Fitting a minibinder to ribosomal protein bS16

A tyrosine sits on a beta strand of small ribosomal subunit protein bS16 from Chloroflexus aggregans, offering a broad aromatic ring amid hydrophobic and charged neighbors. That patch is the target for a helical minibinder of 94 residues. All structures and outcomes here are computed rather than measured, so read each effect on binding as a prediction.

The target sequence: MVKIRLRRTGKTKQPSYRIVVADSRSPRDGKFIETIGYYLPTRQPKVLEVNADRARYWLGVGAQPTDVVVKLLKRVNILDEQGKVVAES

The starting binder: SMSLDELRRRVEDKVAELGRAPPGEKERVVNEIVNLARRALFQLKNADQARRLKRLMRRAYAHIPDKQKELKDRILKYIEVLDFIIQIFIALNQ

Computed backbone of the complex, before any changes:
């Protein structure tokens, strides 16, 4: 099963994340397939950047985002409030 | 699709335009810079490319008056993510 999840990187005081596509059997911080975004929640301003084309591709082939990734993808309008992929505008 | 070199060149041109723009026009130019930078962000292959883009974003930041803090913050977030990306490339020896 392919998942879309956060991979933690960086310092204890400033946790930083890549949004990655990975096999569900891989450990959270282990091997992954592709980086599709960056989430820096402790920066001012906060950073949330997602490659929309790659996110739509992986969602379309059945990749399962974690609950936290679902919230992030809604924030950037890749998923709607029901969790369905928003058509490209 | 536009190559990274063309995106960087267009960012550079828009940063120069931002420097000449009066305060009332700066938001329009910042929007264009941000759109180009987002596209370039996911085409970076090594630390040197990321550093070049960061240098352009720092020039853009310097062209925005302090009282237009929201516009400065929109540029600052790209400086911050580029710092993170540079650290990733250094760790990967790229």
């Amino acid at each position: 099963m392919v998942k879309i999840r956060l991979r933690r990187t960086g310092k204890t005081k400033q946790p930083s994340y890549r949004i990655v596509v990975a096999d569900s059997r891989s450990p959270r911080d282990g091997k992954f397939i592709e980086t599709i975004g960056y989430y820096l929640p402790t920066r001012q301003p906060k950073v949330l950047e997602v490659n929309a084309d790659r996110a739509r591709y992986w969602l379309g082939v059945g990749a399962q985002p974690t609950d936290v990734v679902v919230k992030l993808l809604k924030r950037v309008n890749i998923l709607d409030e029901q969790g369905k992929v928003v058509a490209e505008s | 699709s536009m190559s990274l070199d063309e995106l960087r060149r267009r960012v550079e041109d828009k940063v120069a335009e931002l420097g000449r723009a009066p305060p009332g026009e700066k938001e329009r130019v910042v929007n264009e810079i941000v759109n180009l930078a987002r596209r370039a962000l996911f085409q970076l292959k090594n630390a040197d490319q990321a550093r070049r883009l960061k240098r352009l974003m720092r020039r853009a930041y310097a062209h925005i008056p302090d009282k237009q803090k929201e516009l400065k913050d929109r540029i600052l977030k790209y400086i911050e993510v580029l710092d993170f990306i540079i650290q990733i490339f250094i760790a990967l020896n790229q």

The tyrosine is the target's Y38, and the binder meets it with F42 from helix 2 and with V81, F84 and I85 from helix 4. Other binder residues reach the target's E49 and R18, both on strands, and a loop carrying R43 and P45. Each step makes one mutation in the current lead, the best binder so far, beginning with the starting design.

True or false: F42→Q strengthens predicted binding. False; it gets far weaker. The binder's F42 lies against target residues G37, Y38, V50 and N51, and with glutamine there the binder has no dependable placement. A flexible polar side chain probably cannot replace the ring's flat surface.

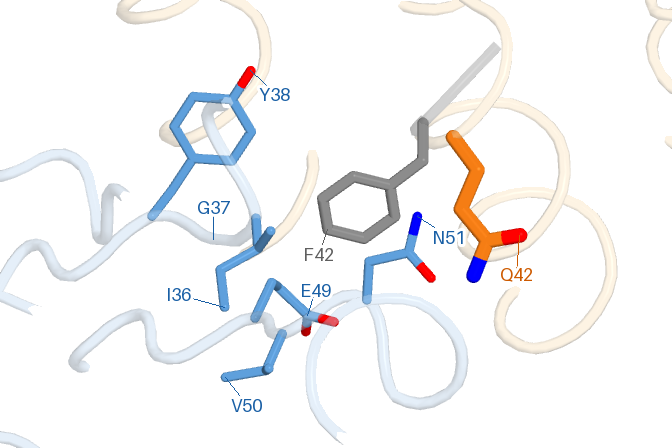
F42→Q overlaid on the earlier design's pose, with the old side chain in gray, the new one in orange and target residues including G37, Y38, V50 and N51 in blue. Each close-up shows one of several predicted models, with close polar atoms joined by dashes; only those that persist from model to model count as bonds in the text.

Would F42→H count as an affinity-maturing change? No, it sharply erodes predicted affinity. Histidine keeps a ring where phenylalanine meets the target's strands, but it is smaller and more polar, and the modelled complex becomes uncertain. Being aromatic is apparently not enough.

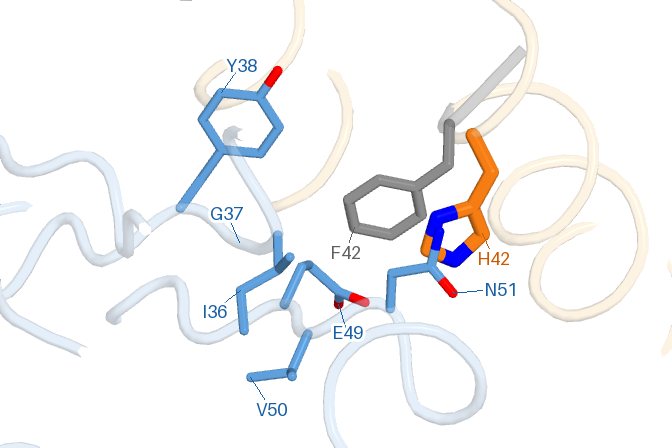
F42→H overlaid on the earlier pose, near target residues G37, Y38, V50 and N51.

Would the R38→Y variant bind less well than the current lead? Yes, it is expected to bind much less well. The binder's R38, on helix 2, forms a salt bridge with the target's E49. The tyrosine variant finds no convincing fit, leaving it unclear whether the lost charge or the added ring is responsible.

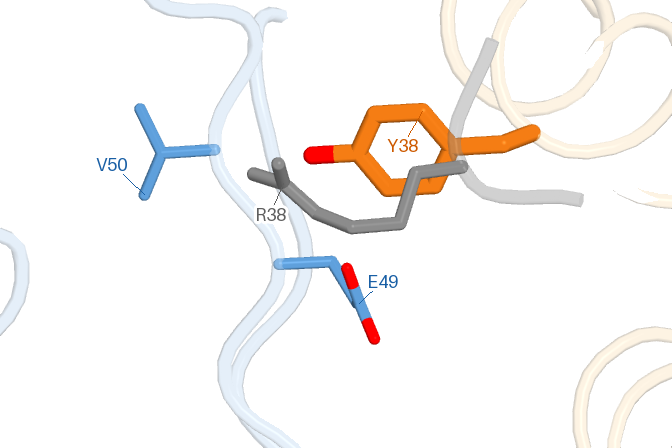
R38→Y beside target residues E49 and V50.

Before L41→F goes on the order sheet, does it hurt binding? Yes, predicted binding suffers badly. The binder's L41, also on helix 2, rests against the target's E49, while the phenylalanine variant cannot be placed reliably. Both side chains are hydrophobic, so the trouble may be size or shape.

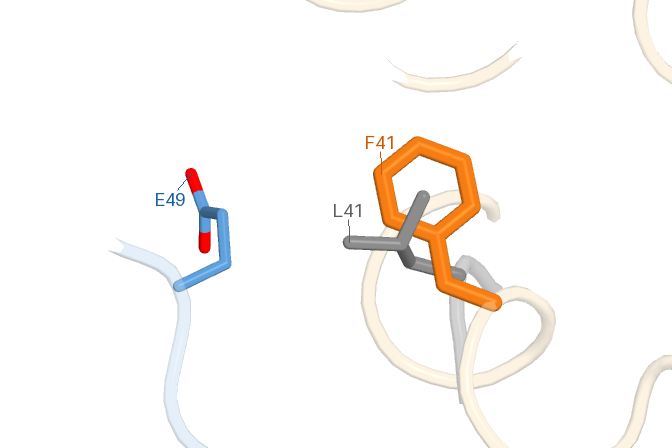
L41→F next to the target's E49.

Does L41→E represent an improvement in binding? No, the prediction is a large regression, again without a trustworthy arrangement of the two proteins. Glutamate would put a negative charge where leucine touches the target's E49, which is itself negative, so repulsion may compound the loss of leucine's fit.

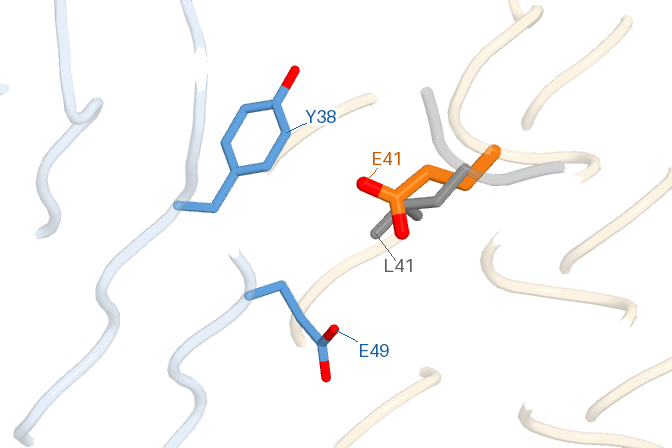
L41→E overlaid on the earlier pose, with target residues Y38 and E49.

Is the K77→L variant predicted to bind more strongly? No, it appears to bind far more weakly. The binder's K77, on helix 4, leans on P45 in the target's loop, and with leucine the complex is poorly defined. That contact alone does not explain so large a drop, though the positive charge may matter.

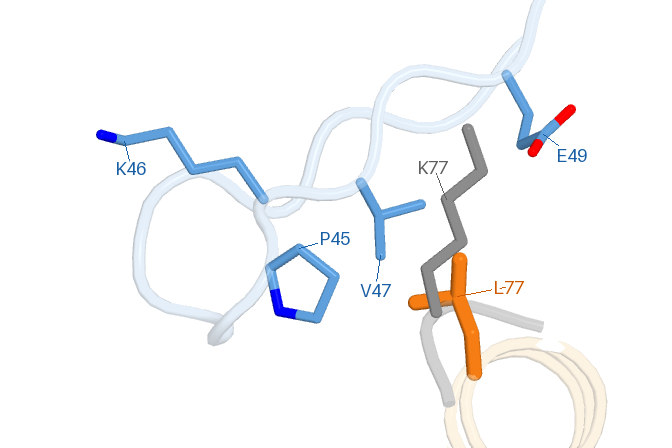
K77→L with target residues P45, K46, V47 and E49.

True or false: V81→E strengthens binding in the model. False; it becomes much weaker. The binder's V81 nestles among the target's Y38, L40 and V47, and the glutamate variant has no clear docking position. Burying a charge against these largely nonpolar side chains probably means giving up water with little in return.

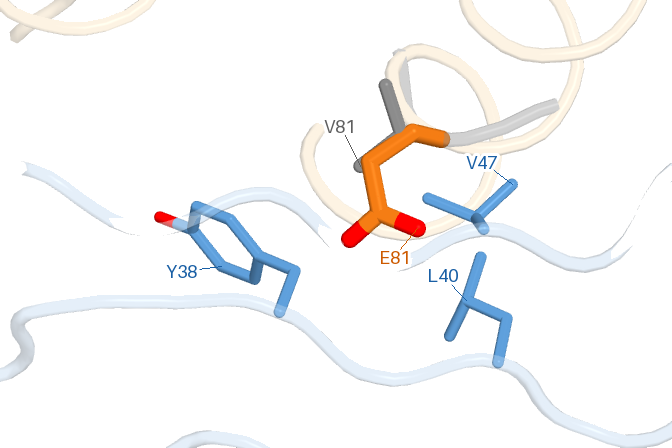
V81→E overlaid on the earlier pose, among target residues Y38, L40 and V47.

Would I88→E be considered an affinity-maturing change? Yes, it raises predicted affinity. On binder helix 4, isoleucine simply rests against the target's R18. Glutamate forms a salt bridge with that arginine, and also touches and hydrogen bonds to the target's T9. The gain plausibly comes from giving a polar, positive patch a complementary partner. Elsewhere, binder K77 shifts from target P45 to V47, and binder F84 leaves target Y17. This variant becomes the current lead.

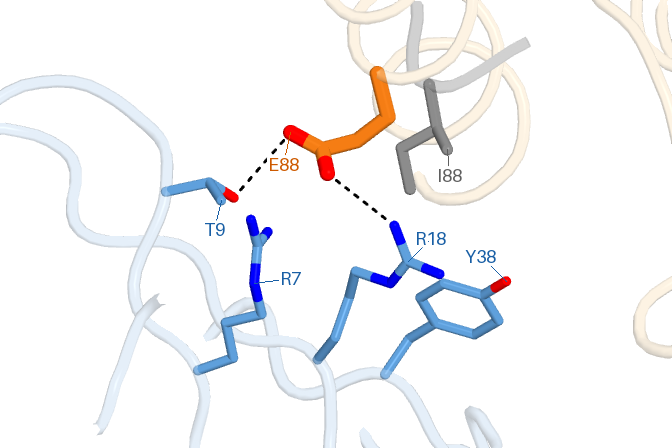
I88→E with target residues R7, T9, R18 and Y38.

Would L41→Y bind less well than the current lead, which now carries E88? Yes, far less well, by prediction. In this lead the binder's L41 touches both Y38 and E49 of the target, whereas tyrosine leaves the binder's position in doubt. Together with the phenylalanine result, this suggests that a large, rigid ring does not fit here.

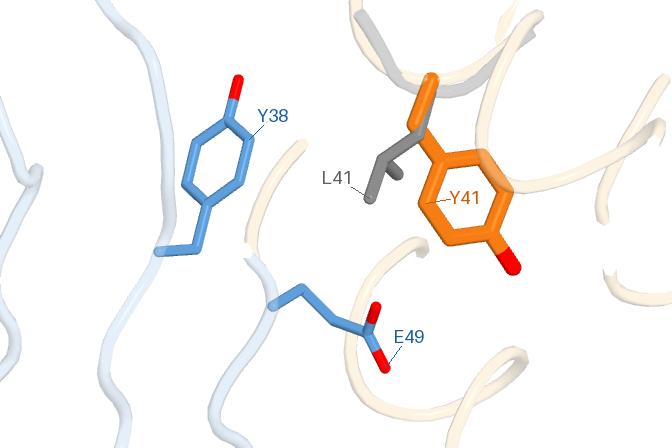
L41→Y beside target residues Y38 and E49.

Before ordering F84→V, should we expect it to hurt binding? Yes, modelled binding suffers. The binder's F84 spans target residues S16, R18, Y38 and L40, but valine reaches only Y38 and L40. Binder L41 also loses its target contacts, and binder E80 loses a backbone hydrogen bond with target R43. Valine seems too short to cover the surface that the ring does.

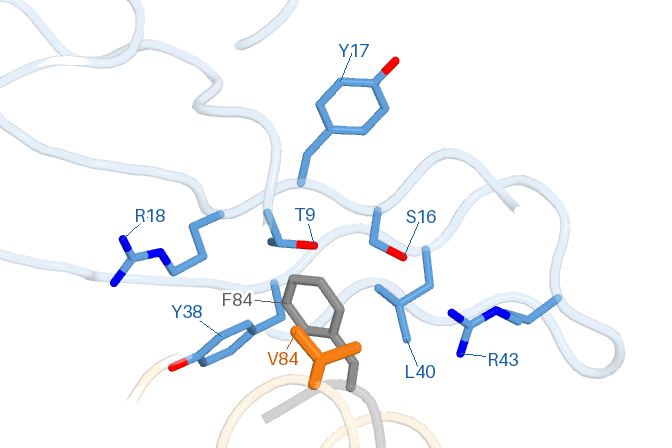
F84→V with target residues including S16, R18, Y38 and L40.

Is V81→F an improvement in binding? No, it is a severe predicted regression. Phenylalanine keeps the hydrophobic character of the valine facing target Y38, L40 and V47, yet no credible complex emerges. Since glutamate also fares badly, this position probably needs a side chain that is both nonpolar and compact.

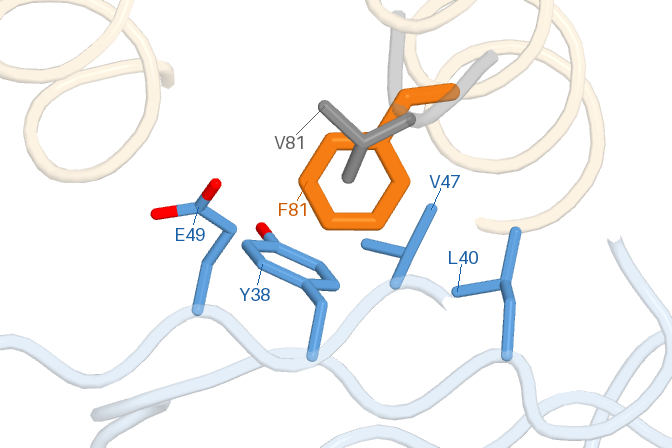
V81→F among target residues Y38, L40, V47 and E49.

Is the R38→K variant predicted to bind more strongly? No, it appears comparable. Arginine's salt bridge to the target's E49 gives way to a glancing contact from lysine, so that bridge seems dispensable. Set beside the tyrosine result, this suggests that a flexible, positive side chain matters more than the exact pairing. The current lead keeps R38.

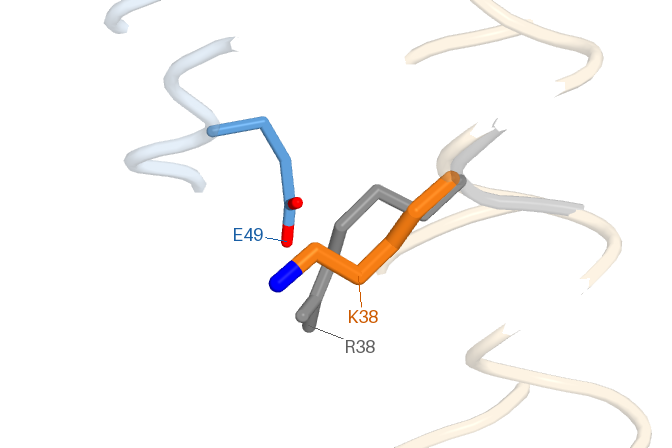
R38→K near the target's E49.

True or false: Y78→K strengthens predicted binding. True, it improves. On binder helix 4, tyrosine lies against the target's E49 and hydrogen bonds to it. Lysine stays in contact and makes a salt bridge, which likely suits the carboxylate better. The neighbors adjust too: binder K77 gives up its own bridge to E49 and moves from target V47 to P45, while binder V81 gains contact with E49 and L41 loses it. The current lead now carries Y78→K/I88→E.

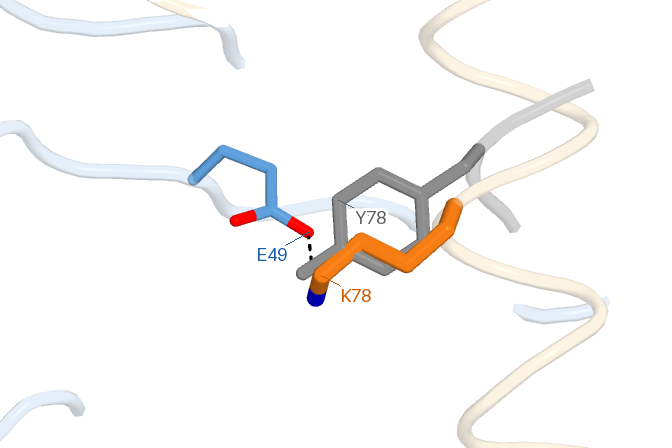
Y78→K beside the target's E49.

Would F42→S mature affinity? No, computed affinity falls steeply. In the current lead, F42 covers the target from I36 to Y38 and from E49 to N51. Serine makes no lasting contact with either stretch, and binder L41 and V81 lose some packing as well. A few new contacts along helix 4 do not compensate. As with glutamine and histidine, the likely problem is the missing hydrophobic ring.

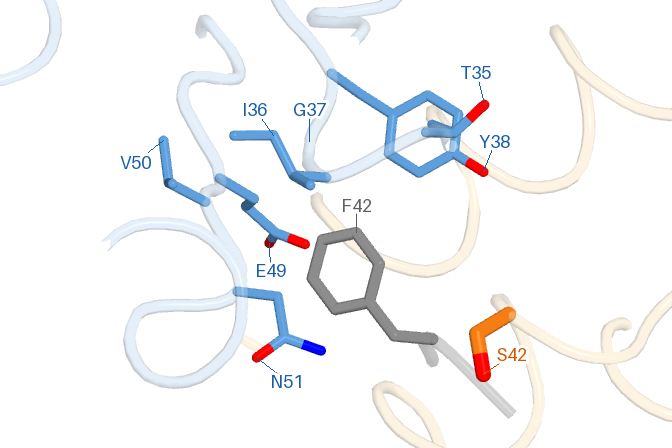
F42→S with target residues T35 through Y38 and E49 through N51.

Would the E80→L variant bind less well than the current lead? No, it is predicted to bind better. The binder's E80, on helix 4, makes a salt bridge and a backbone hydrogen bond with the target's R43. Leucine gives up both and settles against target V47, while binder D73 picks up target P45. A salt bridge to a loop can be worth little when water competes for both charges, so nonpolar packing may be the better trade. The current lead becomes Y78→K/E80→L/I88→E.

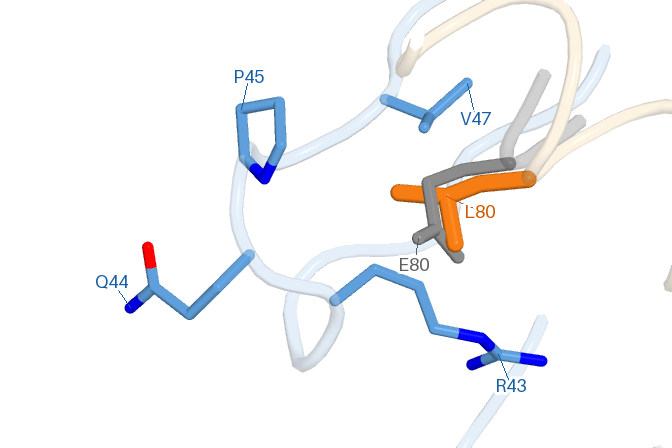
E80→L with target residues R43, Q44, P45 and V47.

Before K78→I joins the order sheet, does it harm binding? Yes, binding is expected to weaken. Lysine's packing and salt bridge with the target's E49 disappear, and isoleucine keeps no consistent hold on the target. Packing shifts elsewhere too, with both gains and losses. Tyrosine and lysine each offer E49 a polar tip on a long side chain, which may be what isoleucine lacks. K78 stays in the binder.

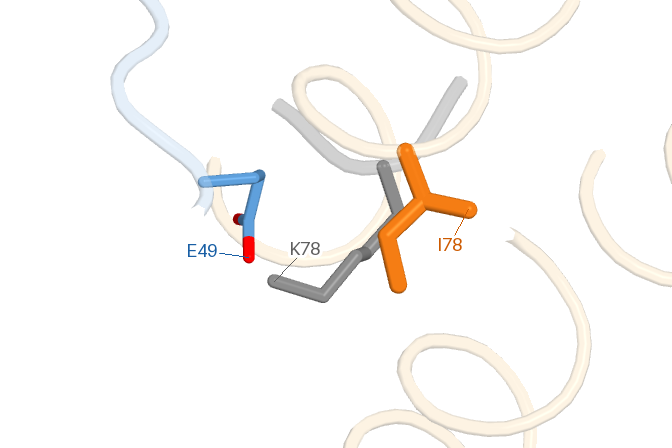
K78→I next to the target's E49.

Does G24→S represent an improvement in binding? No; predicted binding is neither better nor worse. This position on binder helix 2 lies away from the interface, and neither glycine nor serine engages the target, so the flat result is unsurprising. The mutation is not carried forward.

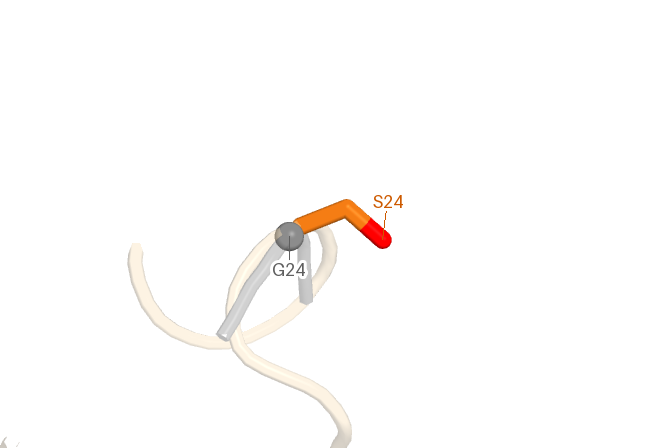
G24→S, with no target residue close enough to be drawn.

The best design overall carries Y78→K/E80→L/I88→E. It is predicted to bind far better than the starting design, and its interface is modelled with confidence.

The final binder: SMSLDELRRRVEDKVAELGRAPPGEKERVVNEIVNLARRALFQLKNADQARRLKRLMRRAYAHIPDKQKELKDRILKKILVLDFIIQEFIALNQ

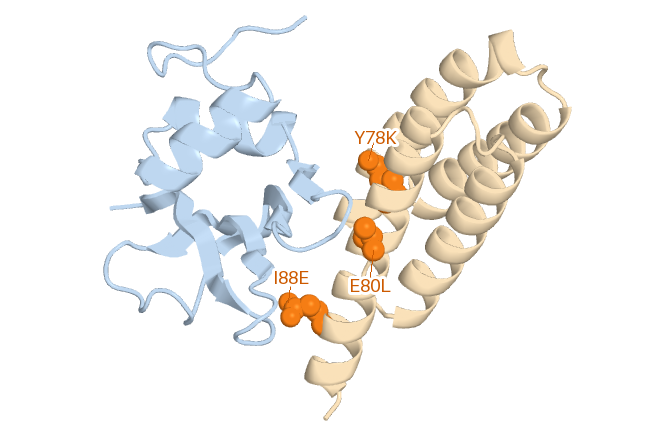
The whole final complex, with the target in pale blue, the binder in pale orange and the changed side chains K78, L80 and E88 as orange spheres.

The predictions favor a closely fitted hydrophobic center around the target's Y38, built from binder L41, F42, V81, F84 and I85, the last of which is untested. Size matters in both directions. Binder positions 42 and 84 do best with phenylalanine, while 41 prefers leucine and 81 valine. Beside them, leucine at 80 extends the nonpolar surface over the target's V47.

Around that center, the predictions favor well-placed charges: glutamate at binder position 88 for the target's R18, and lysine at 78 for the target's E49. They also favor keeping lysine at binder position 77, and either arginine or lysine at 38. The changes to avoid in the binder are smaller polar residues at 42, valine at 84, aromatic rings or glutamate at 41 and 81, and bulky uncharged replacements at 38, 77 and 78.